Engineer: The target is translation elongation factor EFTu-like domain-containing protein: MKEVEIGVVQDYFSRIGVAAIEITSGTLRVGDKVHFLGHTTDFTEEIKSMQIEHDEVDEAKAGDSVGIKVSDRVRANDKVFKVIEE

The starting minibinder is: SEELRAVLEGLIEVDEEIFDLYMEHKKKKEPISSELQEFMAALNAVEASLDDPEALARAYRRLMRARRKLGKRYRRLKRKTKRLLRRIRRYM

Backbone model:
């Protein structure tokens, strides 16, 4: 399993289960798998939807900040990797 | 209880607005304002205090002060928070 770093967690909104993520390189699309990794964080999430402000988007690129629903807590500065199959 | 449920729903509604504002600031490359940071902390204090009447009273006042310090650019957040404060008061 190969991974490429594509972003960093900016914050986590626990009441709504949303991670705010800055994309720092590459492109992230709905359907991709991402690996959240930090001191207390290590899990993989399949992206089912992404939001920029109020709008759902299918794709995010370097420079974007997006909201992603997550199944577990993340923390600021956790790294975000895009999972490359195989 | 009905009152607690209303408070929890209000916390979610306010948090959704905060998330939208947070992402708006990030898209525009603006720093998160100090008044919004304090507001987020005050909101967390309310949630952490729901089962302790004295702590909740202190958190309620902290949230009221934080709401007053929000500028006009946070008009929607101020409005939603006024509703939340009424719900907290009924729960207390």
């Amino acid at each position: 399993m190969k991974e490429v770093e594509i972003g960093v967690v900016q914050d986590y909104f626990s009441r709504i289960g949303v991670a705010a993520i800055e994309i720092t390189s590459g492109t992230l699309r709905v359907g991709d798998k991402v690996h959240f990794l930090g001191h207390t964080t290590d899990f993989t999430e399949e992206i089912k939807s992404m939001q920029i402000e109020h709008d759902e988007v299918d794709e995010a690129k370097a420079g974007d900040s997006v909201g992603i629903k997550v199944s577990d807590r993340v923390r600021a500065n956790d790294k975000v990797f895009k999972v490359i199959e195989e | 209880s009905e009152e607690l449920r209303a408070v929890l729903e209000g916390l979610i509604e306010v948090d959704e607005e905060i998330f939208d504002l947070y992402m708006e600031h990030k898209k525009k490359k603006e720093p998160i304002s100090s008044e919004l940071q304090e507001f987020m902390a005050a909101l967390n204090a309310v949630e952490a205090s729901l089962d302790d009447p004295e702590a909740l009273a202190r958190a309620y006042r902290r949230l009221m002060r934080a709401r007053r310090k929000l500028g006009k650019r946070y008009r929607r957040l101020k409005r939603k928070t006024k509703r939340l404060l009424r719900r907290i008061r009924r729960y207390m």

Analyst: Every structure and binding outcome here is a prediction, with no measurement behind it.

Engineer: Do the binder mutations isoleucine 12 to tryptophan, phenylalanine 19 to isoleucine, methionine 23 to serine and glutamate 24 to tyrosine together raise affinity?

Analyst: No, predicted affinity falls sharply. Binder Phe19 originally nestles against target Phe13, Ile16, Val18 and Gly67, and Met23 against target Ala20, Ser65 and Val66. The mutant has no reliable docking position. Shrinking both side chains may hollow out the interface, though the bulky additions could also hurt.

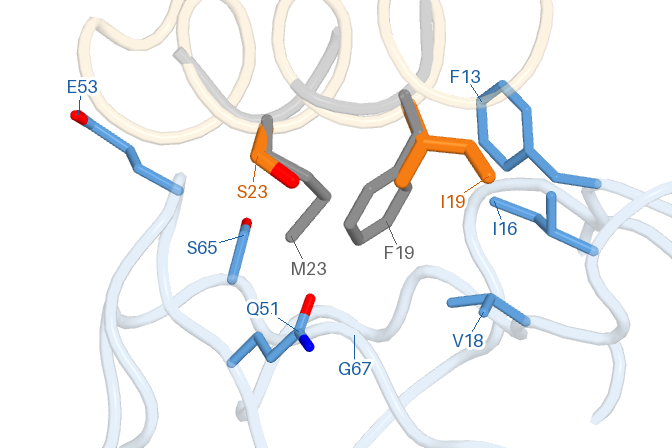
Phenylalanine 19 to isoleucine and methionine 23 to serine on the earlier pose, with old side chains gray, new ones orange and target residues, including Phe13, Val18 and Ser65, blue. Throughout, dashed lines are the polar contacts of just the one model drawn; the text counts only contacts that most of the models share.

Engineer: What would you expect from aspartate 20 to glutamate?

Analyst: Expect roughly unchanged binding. Either acid touches target His54 and hydrogen-bonds to it, so the extra length seems to add nothing. The start remains the working design.

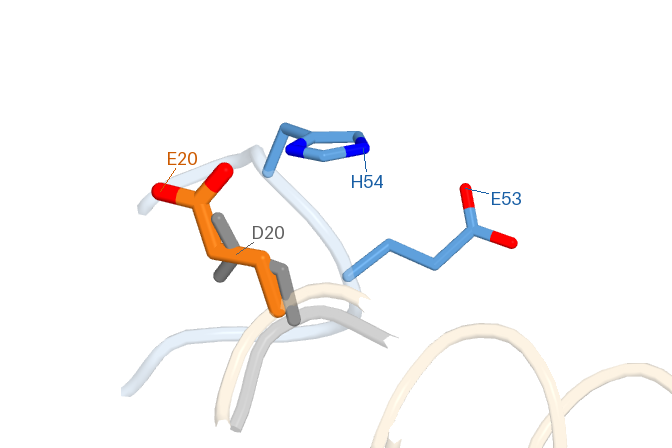
Aspartate 20 to glutamate, beside target Glu53 and His54.

Engineer: Would the isoleucine 18 to alanine mutant bind less well?

Analyst: No, it is predicted to bind better and becomes the working design. Both side chains only graze target Phe13. However, binder Asp15 now contacts that ring and hydrogen-bonds to the backbone of target Arg15 and Ile16, while binder Asp20 loses its hydrogen bond to target His54. The smaller residue may let the first helix settle against the target loop.

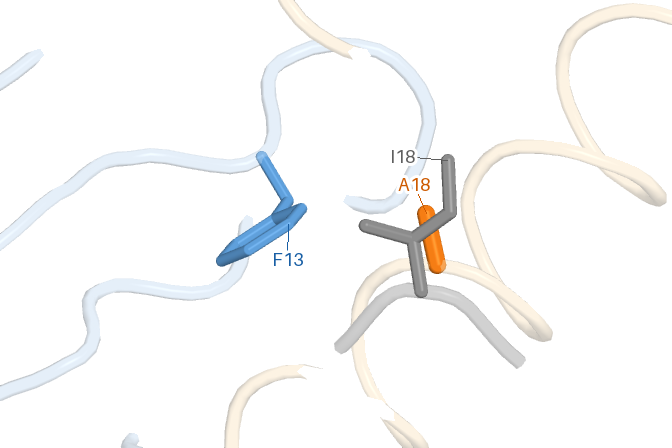
Isoleucine 18 to alanine, near target Phe13.

Engineer: Is a mutant with aspartate 20 to asparagine, tyrosine 22 to phenylalanine, lysine 27 to phenylalanine and glutamate 47 to lysine a stronger binder?

Analyst: No, it is modelled as much weaker, with no dependable placement. Binder Glu47, on the second helix, forms a salt bridge with target Arg15, which lysine would probably repel. The other mutations could disturb contacts with target His54, Phe13 and Glu53, so the cause is not isolated.

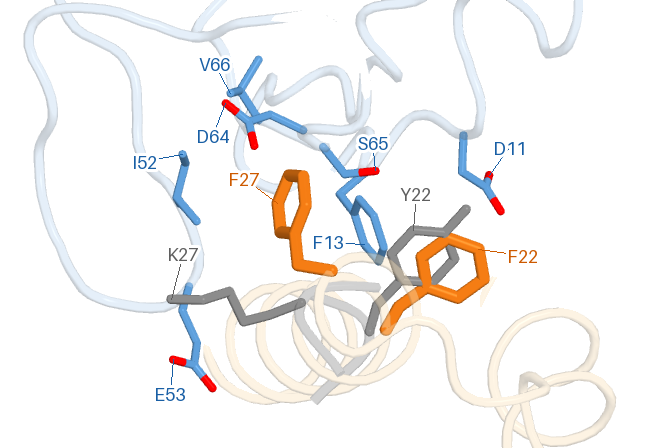
Lysine 27 to phenylalanine and tyrosine 22 to phenylalanine on the earlier pose, with target Asp11, Phe13 and Glu53.

Engineer: Up, down or flat: binding after alanine 18 to serine, phenylalanine 19 to proline, lysine 29 to arginine and leucine 43 to lysine?

Analyst: Far down, by prediction, and the binding mode is uncertain. Proline removes the central aromatic ring and can kink a helix. Binder Leu43 rests against target Arg15, so a positive charge there may also hurt.

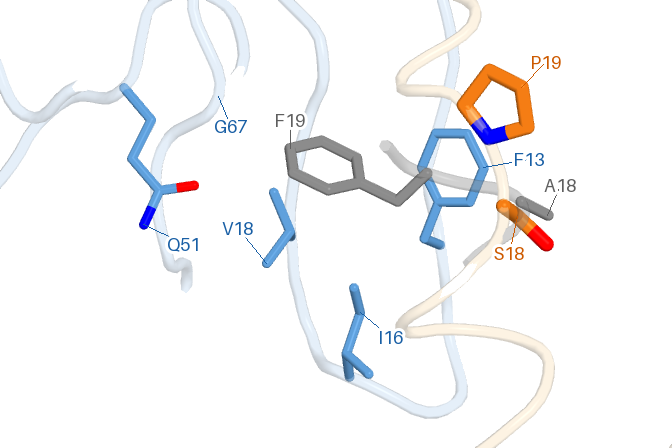
Phenylalanine 19 to proline and alanine 18 to serine on the earlier pose, with target Phe13, Ile16 and Val18.

Engineer: Classify binding after glutamate 16 to valine as increased, decreased or unchanged.

Analyst: Greatly decreased in the prediction. Binder Glu16 lies against target Ile16, whereas valine hardly reaches it, and binder Asp15 loses its hydrogen bond to that residue's backbone. Valine's short, branched shape may suit neither the gap nor the helix.

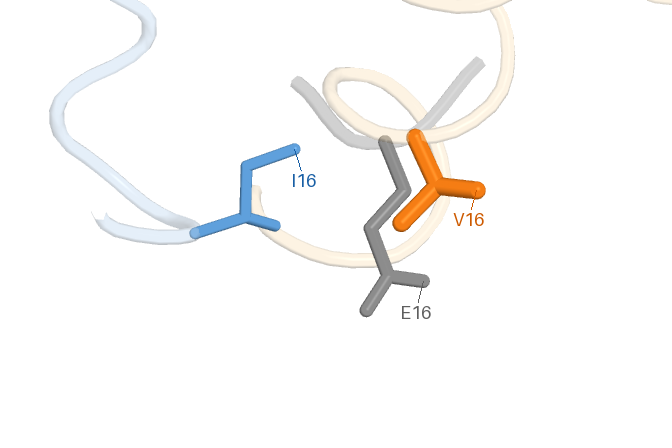
Glutamate 16 to valine, beside target Ile16.

Engineer: Is aspartate 20 to alanine a gain-of-affinity mutation?

Analyst: No, computed affinity drops steeply. Alanine still touches target His54, but binder Asp15 again loses its hydrogen bond to target Ile16. Since glutamate is tolerated, an acid may matter here, though the contacts do not fully explain the loss.

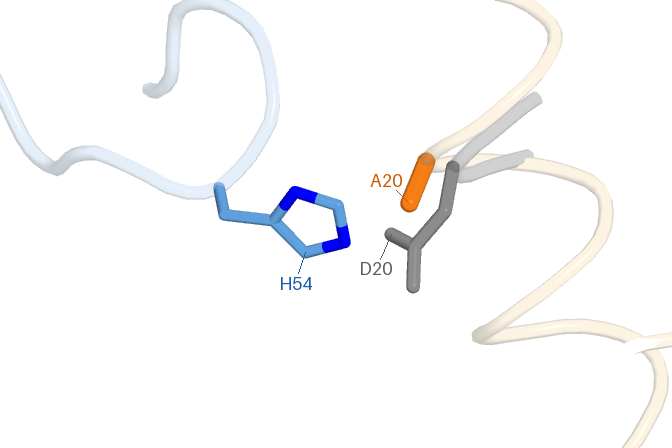
Aspartate 20 to alanine, beside target His54.

Engineer: What should I expect from alanine 6 to glutamate?

Analyst: Expect about the same binding. Neither residue keeps contact with the target from this early part of the first helix, and the mutation is not retained.

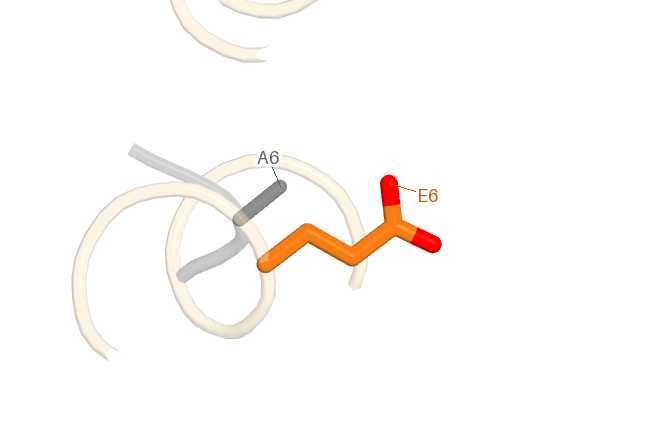
Alanine 6 to glutamate, with no target residue close enough to draw.

Engineer: Would tyrosine 22 to valine with lysine 29 to tyrosine bind less well?

Analyst: Yes, far less well in the model, with no clear bound arrangement. Binder Tyr22 covers target Asp11, Phe13 and Ala20, a surface valine probably cannot span. Binder Lys29, in a loop, hydrogen-bonds to the backbone of target Gly63, so either replacement could be responsible.

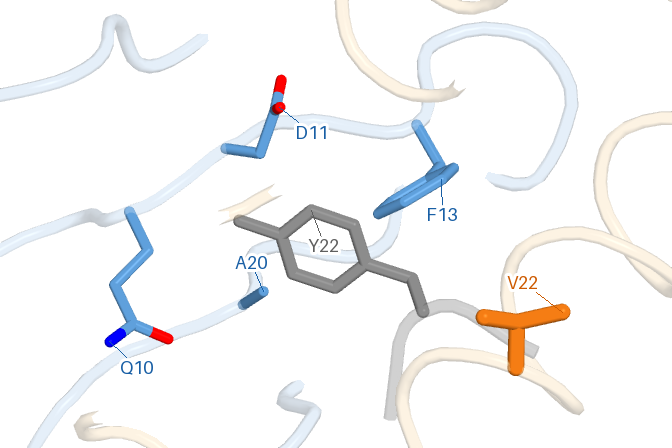
Tyrosine 22 to valine on the earlier pose, with target Asp11, Phe13 and Ala20.

Engineer: Is the binder stronger with phenylalanine 19 to methionine, lysine 27 to serine, methionine 40 to leucine and glutamate 47 to glutamine?

Analyst: No, it is predicted to be much weaker and cannot be placed reliably. Binder Phe19 and Met40 both touch target Phe13, and glutamine lacks the charge for a salt bridge with target Arg15. Packing and charge pairing may suffer together.

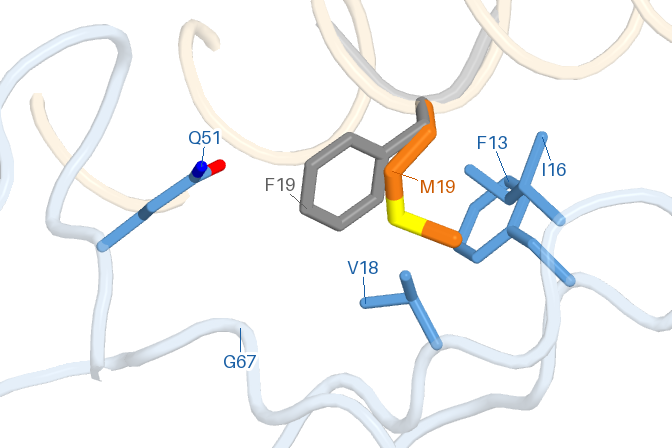
Phenylalanine 19 to methionine on the earlier pose, with target Phe13, Ile16 and Val18.

Engineer: Up, down or flat after leucine 11 to isoleucine, glutamate 16 to histidine, lysine 27 to arginine and methionine 40 to valine?

Analyst: Predicted binding goes well down, with no trustworthy pose. Valine may fall short of target Phe13, and the changes at binder positions 16 and 27 could upset contacts with target Ile16 and Glu53. Their effects cannot be separated.

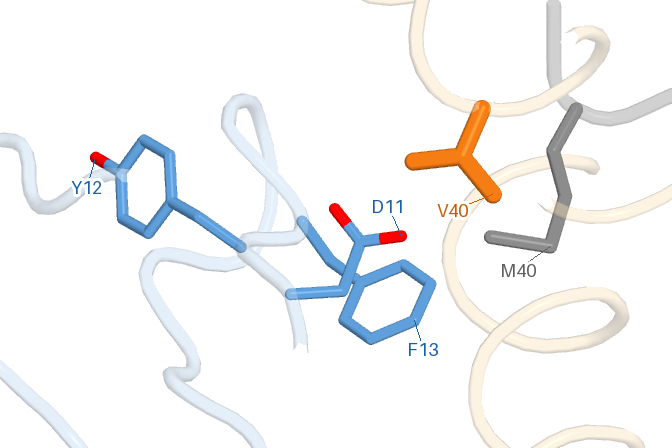
Methionine 40 to valine, near target Asp11, Tyr12 and Phe13.

Engineer: How would you classify binding after glutamate 16 to glutamine plus lysine 26 to histidine?

Analyst: Increased, as computed, and both enter the working design. Binder Gln16 preserves the contact with target Ile16. Histidine, like lysine, touches target Gln10, and it adds a hydrogen bond to target Asp11, although binder Tyr22 loses contact with target Ala20. The new bond may help, but neither mutation is assessed alone.

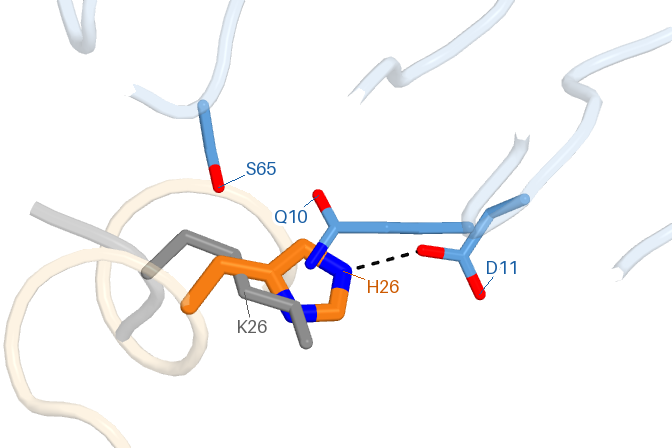
Lysine 26 to histidine, with target Gln10, Asp11 and Ser65.

Engineer: Does glutamate 47 to phenylalanine improve affinity?

Analyst: No, it greatly reduces predicted affinity and leaves the docking uncertain. A neutral ring cannot replace the salt bridge to target Arg15, which suggests this design depends on that pairing.

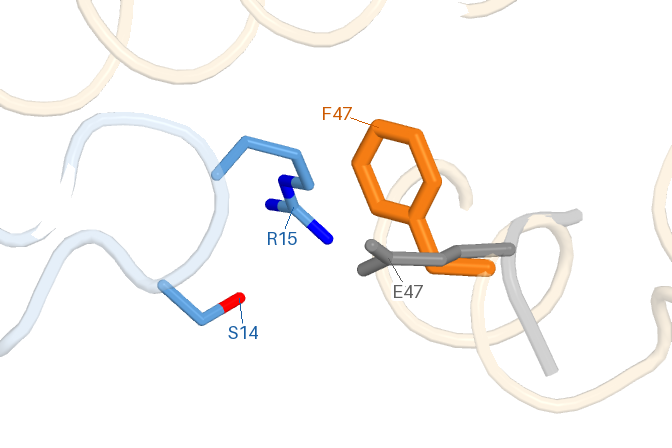
Glutamate 47 to phenylalanine on the earlier pose, with target Ser14 and Arg15.

Engineer: What would you expect from isoleucine 12 to serine, aspartate 15 to asparagine, phenylalanine 19 to tyrosine and aspartate 20 to glutamine?

Analyst: Expect much weaker binding. Tyrosine keeps phenylalanine's contacts, but binder Asn15 lacks aspartate's salt bridge to target Arg15 and its hydrogen bonds to the loop backbone. Binder Leu43 and Asn44 also let go of that arginine. A loosened grip on the loop is plausible, though any of these mutations may contribute.

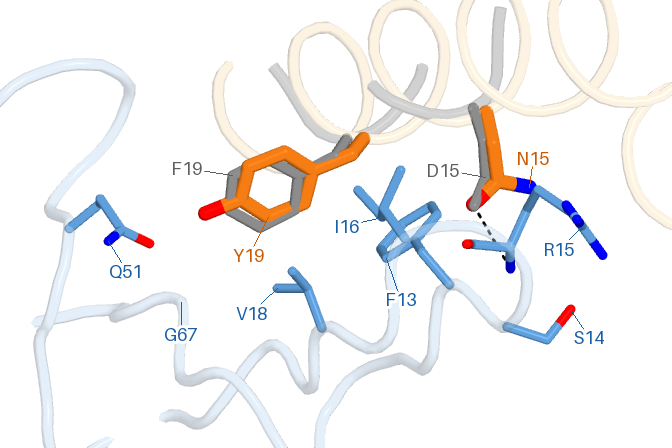
Phenylalanine 19 to tyrosine and aspartate 15 to asparagine, with target Phe13, Arg15 and Ile16.

Engineer: Would the asparagine 44 to aspartate mutant bind less well than the working design?

Analyst: No, it is predicted to bind better, and it is carried forward. On the second helix, a hydrogen bond to target Arg15 becomes a salt bridge. The side chains are similar in size, so the added charge probably explains the gain.

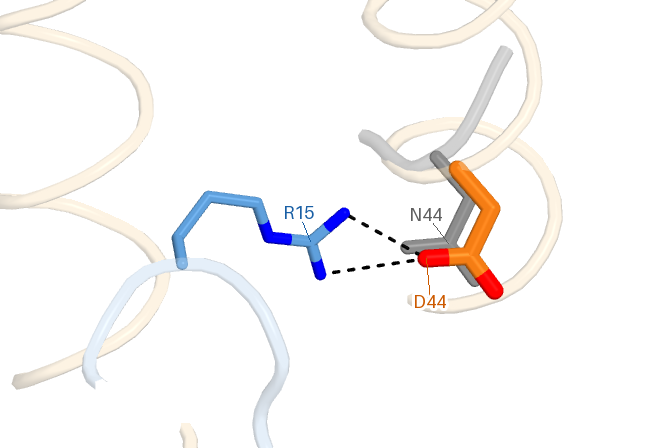
Asparagine 44 to aspartate, beside target Arg15.

Engineer: Is the leucine 11 to tyrosine mutant a stronger binder?

Analyst: No, it is modelled as far weaker, without a convincing pose. Leucine only brushes target Arg15, so lost contact explains little. The large ring may crowd that loop.

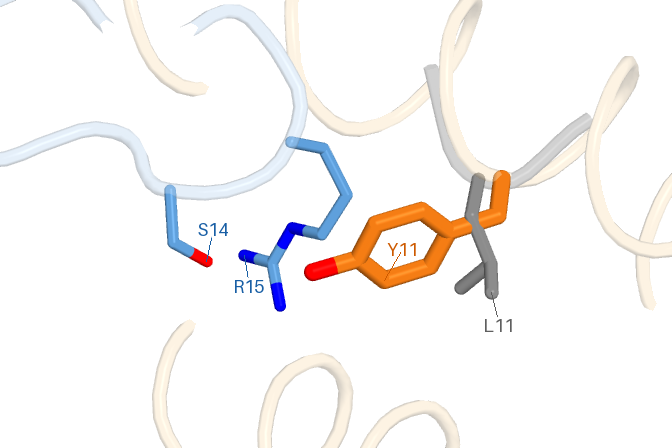
Leucine 11 to tyrosine on the earlier pose, with target Ser14 and Arg15.

Engineer: Up, down or flat for glutamate 47 to phenylalanine, now that the binder has Asp44?

Analyst: Sharply down again in the prediction, with placement unresolved. Binder Asp44 apparently cannot make up for losing the glutamate's salt bridge to target Arg15.

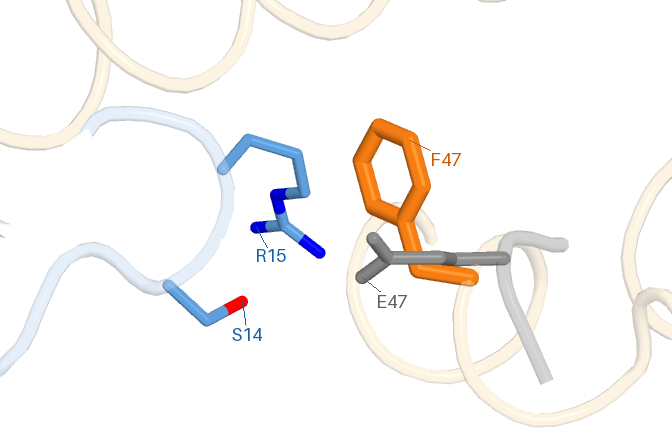
Glutamate 47 to phenylalanine, laid onto the earlier pose beside target Ser14 and Arg15.

Engineer: Classify binding after leucine 11 to lysine, isoleucine 12 to valine, aspartate 15 to asparagine and aspartate 20 to threonine.

Analyst: Strongly decreased, as modelled, with no reliable complex. The mutant removes the acids facing target Arg15 and His54 and adds a positive charge near the arginine. Poorer charge matching is a likely contributor.

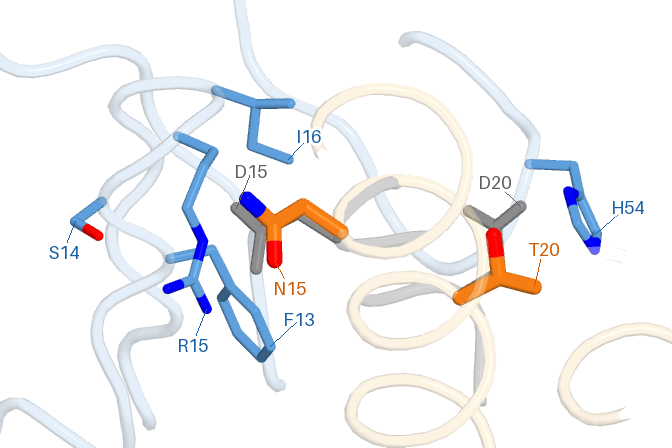
Aspartate 15 to asparagine and aspartate 20 to threonine on the earlier pose, with target Arg15, Ile16 and His54.

Engineer: Do leucine 11 to glutamate, histidine 26 to lysine, aspartate 44 to asparagine and glutamate 47 to phenylalanine together raise affinity?

Analyst: Yes, predicted affinity improves, and this becomes the working design. Binder Glu11 forms a salt bridge with target Arg15, while those from binder positions 15, 44 and 47 disappear. Binder Phe47 lies against the arginine and hydrogen-bonds to it through its own backbone. Binder Ile12 gains contact with it as Leu43 loses contact, and binder Asp15 adds a hydrogen bond to the backbone of target Ser14. Binder Lys26 gives up histidine's bond to target Asp11.

Phenylalanine at 47 is harmful alone, so Glu11 may make it acceptable by supplying the charge from the other helix. No mutant isolates that effect.

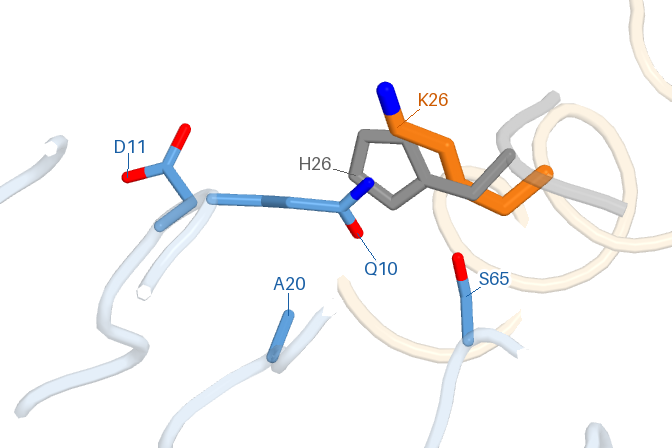
Histidine 26 to lysine, with target Gln10, Asp11, Ala20 and Ser65.

Engineer: Which design ranks best overall?

Analyst: That one, with far better predicted binding than the start. It carries leucine 11 to glutamate, glutamate 16 to glutamine, isoleucine 18 to alanine and glutamate 47 to phenylalanine: SEELRAVLEGEIEVDQEAFDLYMEHKKKKEPISSELQEFMAALNAVFASLDDPEALARAYRRLMRARRKLGKRYRRLKRKTKRLLRRIRRYM

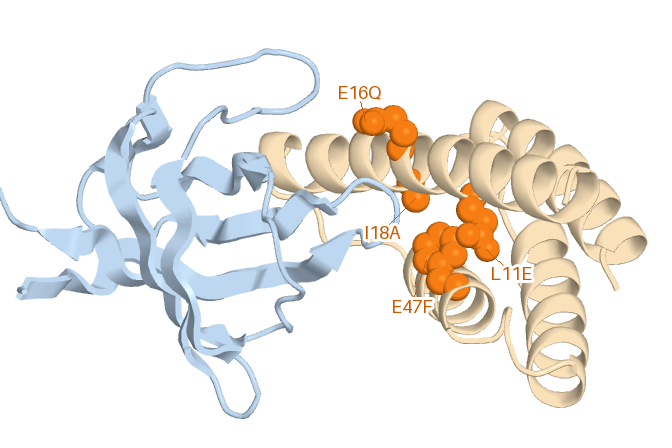
The whole final complex, with the target pale blue, the binder pale orange and side chains that differ from the start as orange spheres.

Engineer: What does this target want from a binder?

Analyst: The predictions favor a well-placed acid beside target Arg15, from binder Glu47, helped by Asp44, or from Glu11 when position 47 is phenylalanine. They also favor binder Asp15 holding the backbone of that loop. The best designs keep binder Phe19, Tyr22 and Met40 around target Phe13, and binder Met23 on the neighboring strand, although these are changed only in combinations. A small alanine suits binder position 18, a long polar side chain suits 16, and an acid suits 20, facing target His54.

The predictions argue against valine at 16, alanine at 20, tyrosine at 11, and removing the acid at 47 without a suitable replacement. With less certainty, they also disfavor shrinking the central hydrophobic side chains, putting proline in the first helix, and placing positive charge near target Arg15.